Substitutions in a minibinder against a response regulator receiver domain

The starting design is a helical minibinder of 88 residues, modelled against a response regulator receiver domain-containing protein from Caulobacteraceae. All structures and outcomes here come from computation, with no binding measured.

Target sequence: MTGTTSPLAGPAVVLVEGDPAVTHAIEFAFGLEGLEVSSYPSGADTLASERPRAAGCLVVDYKLPDMDGLELLEQLRAKGVSAPAILIATNPRAVMRQRALAAGAPIVEMPLLNDGLLDTVKQALGAQPGPC

Starting design: ESAEEKFREAARLFLRIALQYAALKRKNGGKPKSIEFGYYLFKKQYKALYRLARRYDSGSSSEELIEELAELREFASRTLEVLEEKAQ

Co-folded model of the target and the binder:
């Protein structure tokens, strides 16, 4: 008999962000919206974890202490992580925009003038529901 | 507007502040001295917001709590105005 063990639901969001103030602010704001966040401070820590495989969405800062966020996303994809990904970036230039487009990762630019990050995450999490 | 919605709004304002400071640090290759006090104050006020939300979840007094929340929301709004001017 195949196991009926339901895997525990993964986090709604896996966050990769090296700035603790940003991490804490995202965890708090998203938590109040009912979105569970699992955060990692570096690409290496993220790659060492199995949690991203079960994520509903990835939020990845382009600037990480050990690699850029698009390099991380490529490696996560190579490991079978298929969740929608959103890239956080400051002043993205044409090459970064081209790489992000090729990776299917929309960019949320800093600094934010609105609630664009949360809205983009909610859209990514909703991309699978179907009837609309 | 419910107290829960007010907390969500405050948290979103504080998130925008955190992202503004992150952008400024990257623009300047580190945290500029001109924003050190503001960043310190932001961190203190963020902790106050977090503690206030925990008090609300535990059923603590809502009158005084709502007044404190309004002060934190006003702080966040003014801070964003200043930071958005600097980001331009």
């Amino acid at each position: 008999m195949t196991g009926t063990t339901s895997p525990l639901a993964g986090p709604a969001v896996v966050l990769v962000e090296g700035d603790p103030a940003v991490t804490h602010a995202i965890e708090f704001a998203f938590g109040l919206e009912g979105l569970e966040v699992s955060s990692y401070p570096s690409g290496a820590d993220t790659l060492a974890s199995e949690r991203p495989r079960a994520a509903g969405c990835l939020v990845v800062d382009y600037k990480l202490p050990d690699m850029d966020g698009l390099e991380l996303l490529e490696q996560l994809r190579a490991k079978g992580v298929s969740a929608p990904a959103i890239l956080i970036a400051t002043n993205p230039r044409a090459v970064m925009r081209q790489r992000a487009l090729a990776a299917g990762a929309p960019i949320v630019e800093m600094p934010l003038l609105n609630d664009g990050l949360l809205d983009t995450v909610k859209q990514a999490l909703g991309a699978q529901p179907g009837p609309c | 507007e419910s107290a829960e919605e007010k907390f969500r709004e405050a948290a979103r304002l504080f998130l925008r502040i955190a992202l503004q400071y992150a952008a400024l640090k990257r623009k300047n290759g580190g945290k500029p001295k001109s924003i050190e006090f503001g960043y310190y104050l932001f961190k203190k006020q963020y902790k106050a917001l977090y503690r206030l939300a925990r008090r609300y979840d535990s059923g603590s007094s809502s009158e005084e709590l709502i007044e404190e929340l309004a002060e934190l929301r006003e702080f966040a709004s003014r801070t964003l105005e200043v930071l958005e001017e600097k980001a331009q």

The binder's first helix makes most of the interface. In its middle, Ala11, Leu15 and Leu19 cover a nonpolar target surface that includes Val22, Ala25, Ile26, Ala29, Met110 and Leu112. At one end, binder Arg12 pairs with target Glu33 and Asp115; at the other, binder Lys25 and Arg26 meet target Asp19, Glu17 and Asp61. From the second helix, binder Tyr46, Leu49, Tyr50 and Ala53 surround target Phe28.

Each candidate carries substitutions in the binder and is compared with the parent, the best design up to that point.

How does a candidate with Arg12Tyr, Ala22Gly, Arg26Glu and Tyr46Phe fare against the parent? Prediction: it fares far worse. The model finds no reliable placement for it. Both arginines form salt bridges in the parent, and Glu26 would bring negative charge toward target Glu17 and Asp61. Phe46 lacks the hydroxyl for bonding to the backbone of target His24, and glycine tends to loosen helices. Any of these could contribute.

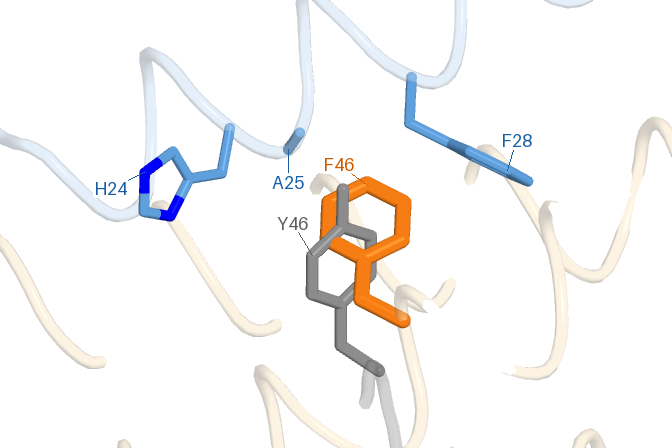
Binder Tyr46Phe beside target His24, Ala25 and Phe28, with the old side chain gray, the new one orange and target residues blue. In every panel, a dashed line is a polar contact in that particular model; the description keeps to bonds found in a majority of the models.

Would ordering Ala22Gln give me a better binder than the parent? Prediction: yes, a better binder. The alanine only grazes the target, whereas glutamine reaches far enough to hydrogen-bond with target Glu17 and Asp61 and rest against Val22. Binder Arg26 gives up its salt bridge to target Glu17, and it and binder Ala23 lose contact with target Met110. The amide's bonds to the acidic pair apparently outweigh those losses. This candidate becomes the parent.

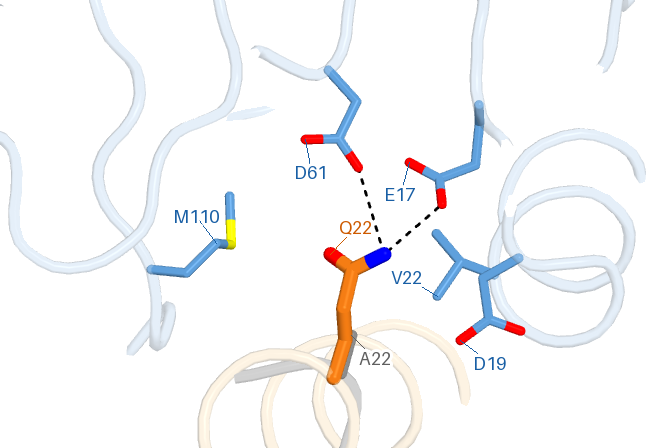
Binder Ala22Gln among target Glu17, Asp19, Val22, Asp61 and Met110.

Is a candidate with Leu15Val, Ala23Glu, Leu49Ala and Glu67Lys going to bind the target worse? Prediction: yes, much worse. No dependable complex emerges. The substitutions shorten binder Leu15, which lies against target Ala25 and Ile26, and binder Leu49, which lies against target Phe28. Glu23 would add charge near target Met110 and Pro111, while binder position 67 has no lasting contact. This candidate alone cannot separate their effects.

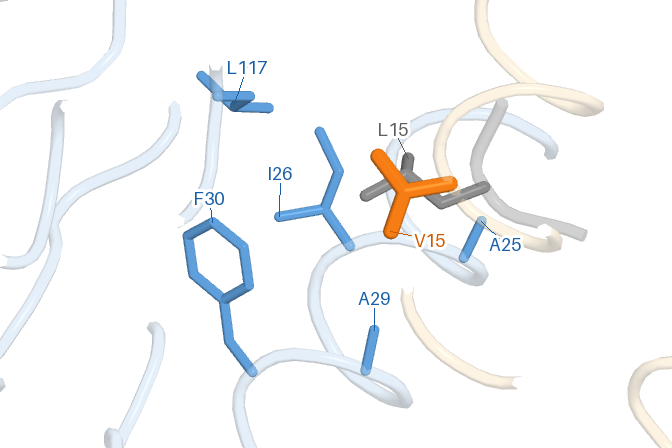
Binder Leu15Val near target Ala25, Ile26 and Ala29.

Are Arg16Tyr, Leu19Ile and Tyr46Leu together bad news for binding? Prediction: yes, very bad news. The binder's position becomes uncertain. In the parent, Arg16 hydrogen-bonds to the backbone of target Leu113, Leu19 nestles among target Val22, Met110 and Leu112, and Tyr46 bonds to the backbone of target His24. Losing polar anchors while reshaping a central nonpolar contact may be too much at once.

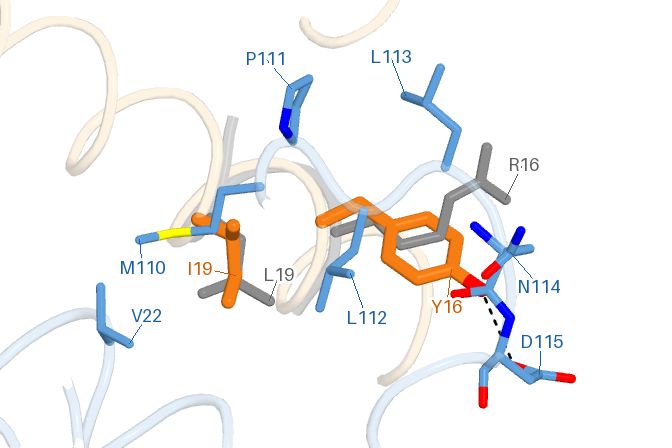
Binder Arg16Tyr and Leu19Ile beside target Val22 and the stretch from Met110 to Asp115.

Is a candidate with Arg8Leu, Leu15Tyr, Leu19Phe and Tyr50Gln a poorer binder than the parent? Prediction: yes, a far poorer binder. It has no trustworthy pose. Aromatic rings replace both central leucines and could crowd the target helix around Ala25 and Ile26. Binder Leu8 also cannot repeat arginine's hydrogen bond to the backbone of target Leu32, and Gln50 takes a ring away from target Phe28.

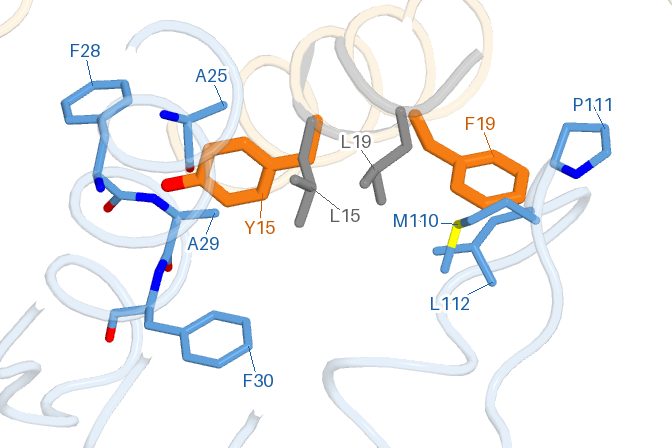
Binder Leu15Tyr and Leu19Phe, laid onto the parent's pose, near target Ala25, Ala29, Met110 and Leu112.

How does the combination of Arg12Gln, Arg26Thr and Tyr39Met fare? Prediction: it fares far worse. The model cannot settle on a complex. Neutral side chains cannot keep the salt bridges from binder Arg12 to target Glu33 and Asp115, or from binder Arg26 to target Asp61. Since binder Tyr39 only brushes target Ala21, the arginines are the likelier explanation.

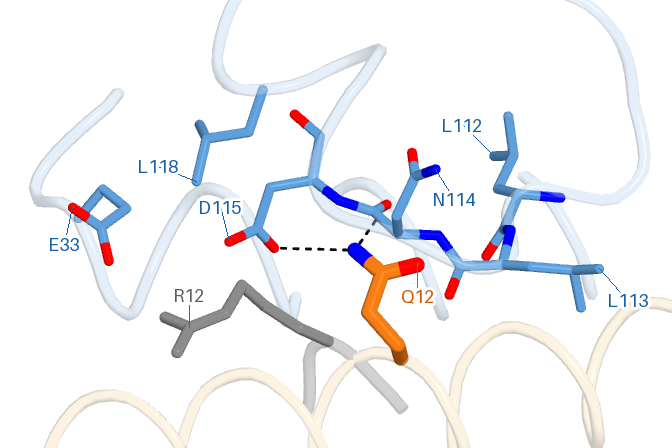
Binder Arg12Gln near target Glu33, Asp115 and Leu118.

Would ordering Arg8Lys, Leu19Phe, Tyr46Leu and Lys86Asp together give me a better binder? Prediction: no, a worse binder. Binder Lys8 forms a salt bridge with target Glu33 but lacks arginine's backbone bond to target Leu32, and binder Arg12 loses its own bridge to Glu33. Binder Phe19 reaches target Ile26, Ile88 and Pro111 while leaving Leu112. Binder Leu46 loses the bond to target His24 and the contact with Phe28, and binder position 86 stays clear of the target. Binder Tyr39 gains a hydrogen bond to target Asp19, yet the new contacts do not appear to repay what is lost.

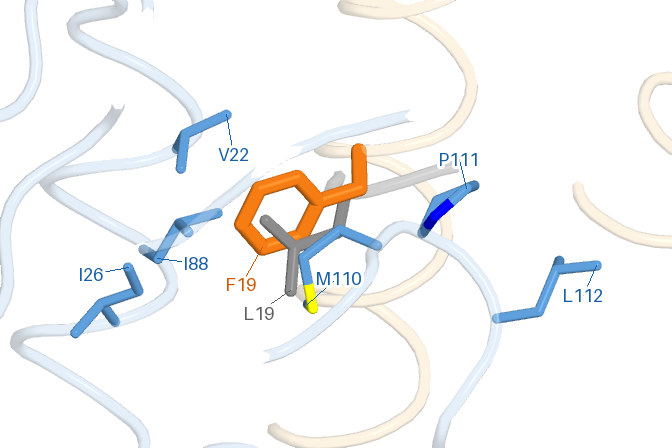
Binder Leu19Phe among target Val22, Ile26, Ile88, Met110, Pro111 and Leu112.

Is a candidate with Arg12Lys, Arg26Tyr and Tyr39Asn going to bind worse? Prediction: yes, much worse. No convincing placement is found. Lysine keeps the charge at binder position 12, but may not span target Glu33 and Asp115 as arginine does. Binder Tyr26 offers no positive charge to target Asp61, and Asn39 alters a marginal contact. The individual costs remain unknown.

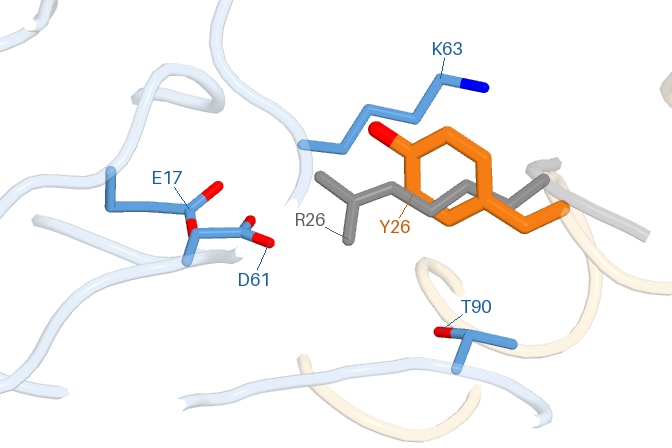
Binder Arg26Tyr near target Glu17, Asp61, Lys63 and Thr90.

Are Arg8Asn, Arg16Phe and Ala53Gly bad news for binding? Prediction: yes, very bad news. The modelled pose is unreliable. Asparagine is probably too short to match binder Arg8's bond to the backbone of target Leu32, and phenylalanine cannot donate Arg16's bond to target Leu113. Binder Gly53 also removes a methyl group from beside target Phe28 and may weaken the second helix.

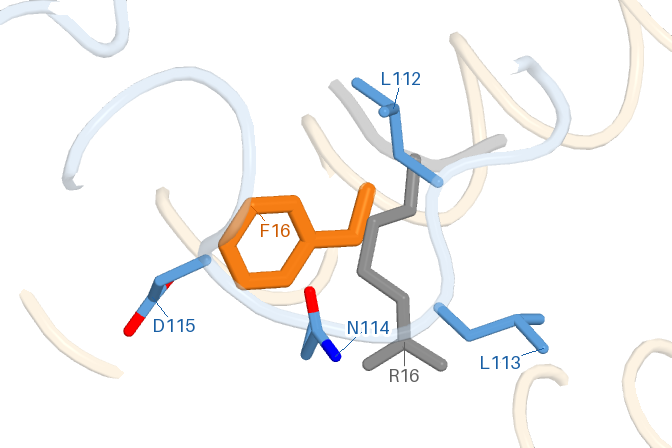
Binder Arg16Phe beside target Leu112, Leu113, Asn114 and Asp115.

Is the Leu49Ala candidate a poorer binder than the parent? Prediction: yes, a far poorer binder. This substitution alone leaves the model without a credible complex. Leucine sits against target Phe28, and alanine presumably leaves a gap beside the ring, perhaps also loosening the binder's own packing. It could by itself account for the earlier result with Leu15Val, Ala23Glu and Glu67Lys.

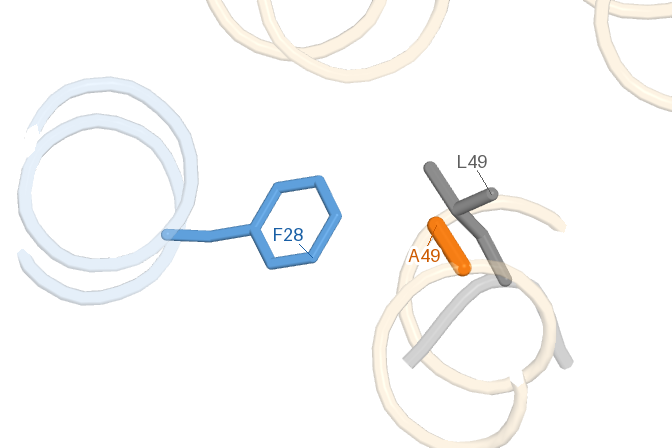
Binder Leu49Ala next to target Phe28.

How does Arg8Ala fare against the parent? Prediction: it fares worse. Arginine lies along target Leu32 and Glu33 and hydrogen-bonds to the Leu32 backbone, while alanine scarcely reaches either. The complex still forms in the model, suggesting that this long side chain strengthens the edge of the interface without being indispensable.

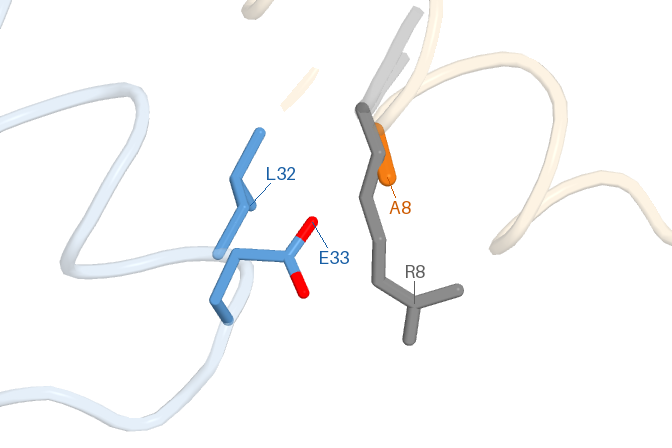
Binder Arg8Ala beside target Leu32 and Glu33.

Would ordering Arg8Leu, Arg12Asn, Arg26Met and Tyr46Trp together give me a better binder? Prediction: no, a much worse binder. Its placement is unresolved. The arginines take with them the salt bridges to target Glu33, Asp115 and Asp61, and tryptophan adds bulk beside target His24 and Phe28. Stripping positive charge from a binder facing these acidic patches is a plausible cause.

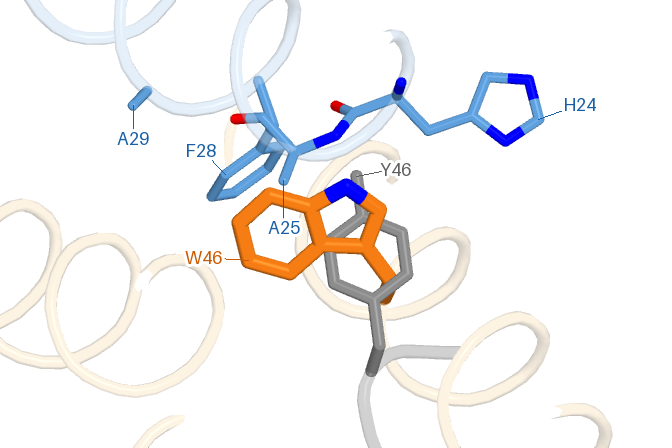
Binder Tyr46Trp near target His24, Ala25, Phe28 and Ala29.

Is a candidate with Phe7Leu, Ala23Gln, Tyr46Ser and Tyr50Arg going to bind worse? Prediction: no, better. Binder Leu7 settles against target Leu32, and binder Gln23 against target Thr90 and Pro111, where their predecessors make only glancing contact. Binder Arg50 keeps the contact with target Phe28, as arginine's long, flat-tipped side chain can against a ring. Binder Ser46 has no persistent contact, so Tyr46 and its bond to target His24 are dispensable in this setting. The credit belongs to the set, which becomes the parent.

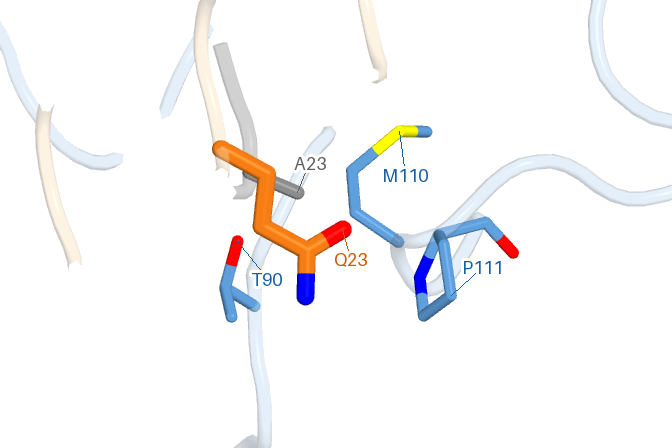
Binder Ala23Gln beside target Thr90, Met110 and Pro111.

Is Glu84Ser bad news for binding? Prediction: no, neither good nor bad. Glutamate in the binder's third helix just skims target Leu113, and serine makes no regular contact. There seems to be little to lose here, and the parent stays.

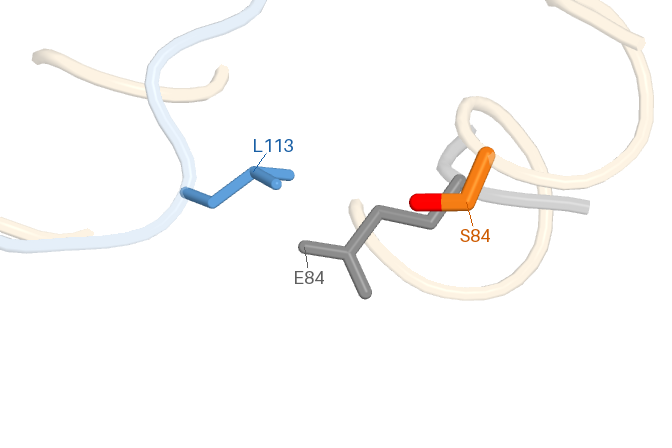
Binder Glu84Ser near target Leu113.

Is the Ala53Lys candidate a poorer binder than the parent? Prediction: no, an equivalent binder. Lysine keeps the contact with target Phe28 and extends to Leu32. Elsewhere, binder Arg16 gains a hydrogen bond to the backbone of target Leu112, while binder Arg12 loses its bridge to target Glu33. These changes may cancel, and the substitution is not kept.

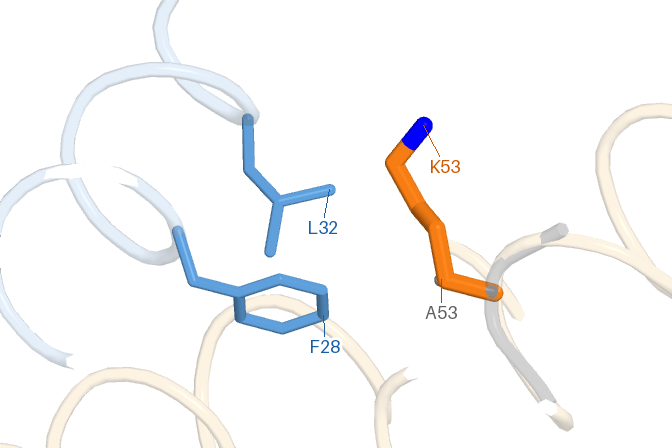
Binder Ala53Lys beside target Phe28 and Leu32.

How does Leu19Val fare against the parent? Prediction: it fares about equally. Valine still touches target Val22 and Met110, exchanging Leu112 for Pro111. Binder Ala18 and Gln22 gain contact with target Ala21 and Asp19, respectively. Binder Arg8 loses its backbone bond to target Leu32, Arg12 its bridge to target Glu33, and Gln23 its contact with target Pro111. The interface appears to adjust around the smaller side chain without net benefit, so the parent is unchanged.

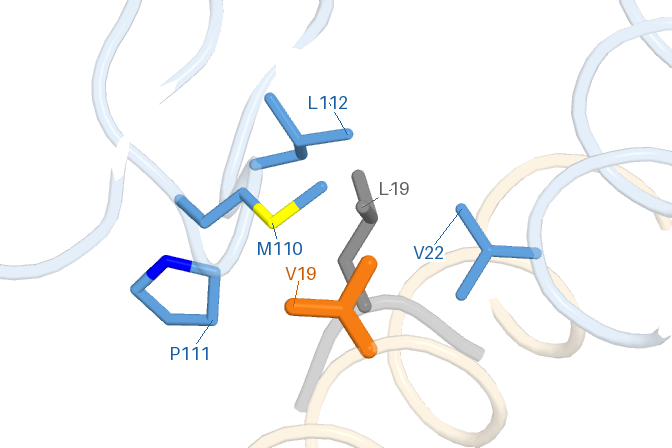
Binder Leu19Val among target Val22, Met110, Pro111 and Leu112.

Would ordering Leu15Val, Ala53Lys and Ser77Gln together give me a better binder? Prediction: yes, a better binder. Binder Val15 keeps leucine's contacts with target Ala25 and Ile26, Lys53 spans target Phe28 and Leu32, and Gln77 stays off the target. Binder Arg16 adds a backbone bond to target Leu112, Arg8 gains contact with target Glu33, and Gln22 with target Asp19. Binder Leu7 and Gln23 slip away from target Leu32 and Pro111. As Ala53Lys alone is neutral, the gain may come from valine letting the helix seat differently, but neither it nor Gln77 is tested alone. The set is carried forward.

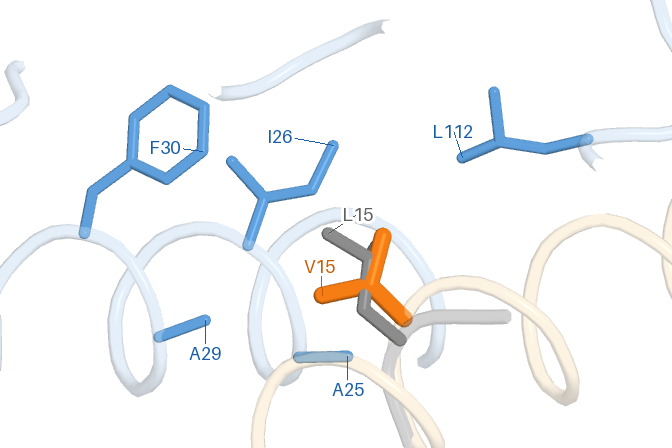
Binder Leu15Val near target Ala25, Ile26, Ala29 and Leu112.

That candidate is the best overall, with a confidently modelled interface and predicted binding far better than the start. It carries Phe7Leu, Leu15Val, Ala22Gln, Ala23Gln, Tyr46Ser, Tyr50Arg, Ala53Lys and Ser77Gln.

Final design: ESAEEKLREAARLFVRIALQYQQLKRKNGGKPKSIEFGYYLFKKQSKALRRLKRRYDSGSSSEELIEELAELREFAQRTLEVLEEKAQ

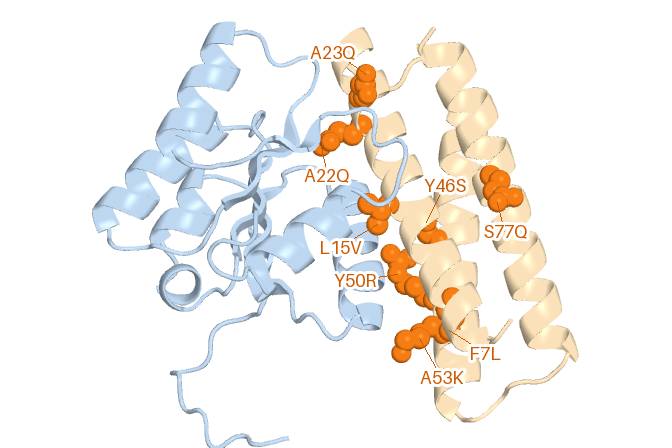
The whole final complex, with the target pale blue, the binder pale orange and side chains that differ from the start as orange spheres.

For this target, the predictions favor a helix with a compact nonpolar middle and long polar side chains at either end. Binder Ala11, Val15 and either leucine or valine at 19 cover the nonpolar surface. Binder Gln22, the one improvement isolated as a single substitution, bonds to target Glu17 and Asp61, with binder Lys25 and Arg26 serving the same acidic patch. Binder Arg8 and Arg12 engage target Leu32, Glu33 and Asp115, and binder Arg16 bonds to the backbone of target Leu112 and Leu113. Target Phe28 is best served by keeping binder Leu49, and accepts long basic side chains at 50 and 53. Binder positions 46 and 84 can do without target contact.

The predictions most clearly disfavor trimming binder Leu49 or Arg8 to alanine. Every candidate that replaces binder Arg12, Arg16 or Arg26, or puts an aromatic ring at 15 or 19, is also predicted to bind worse, although those changes appear only in combinations.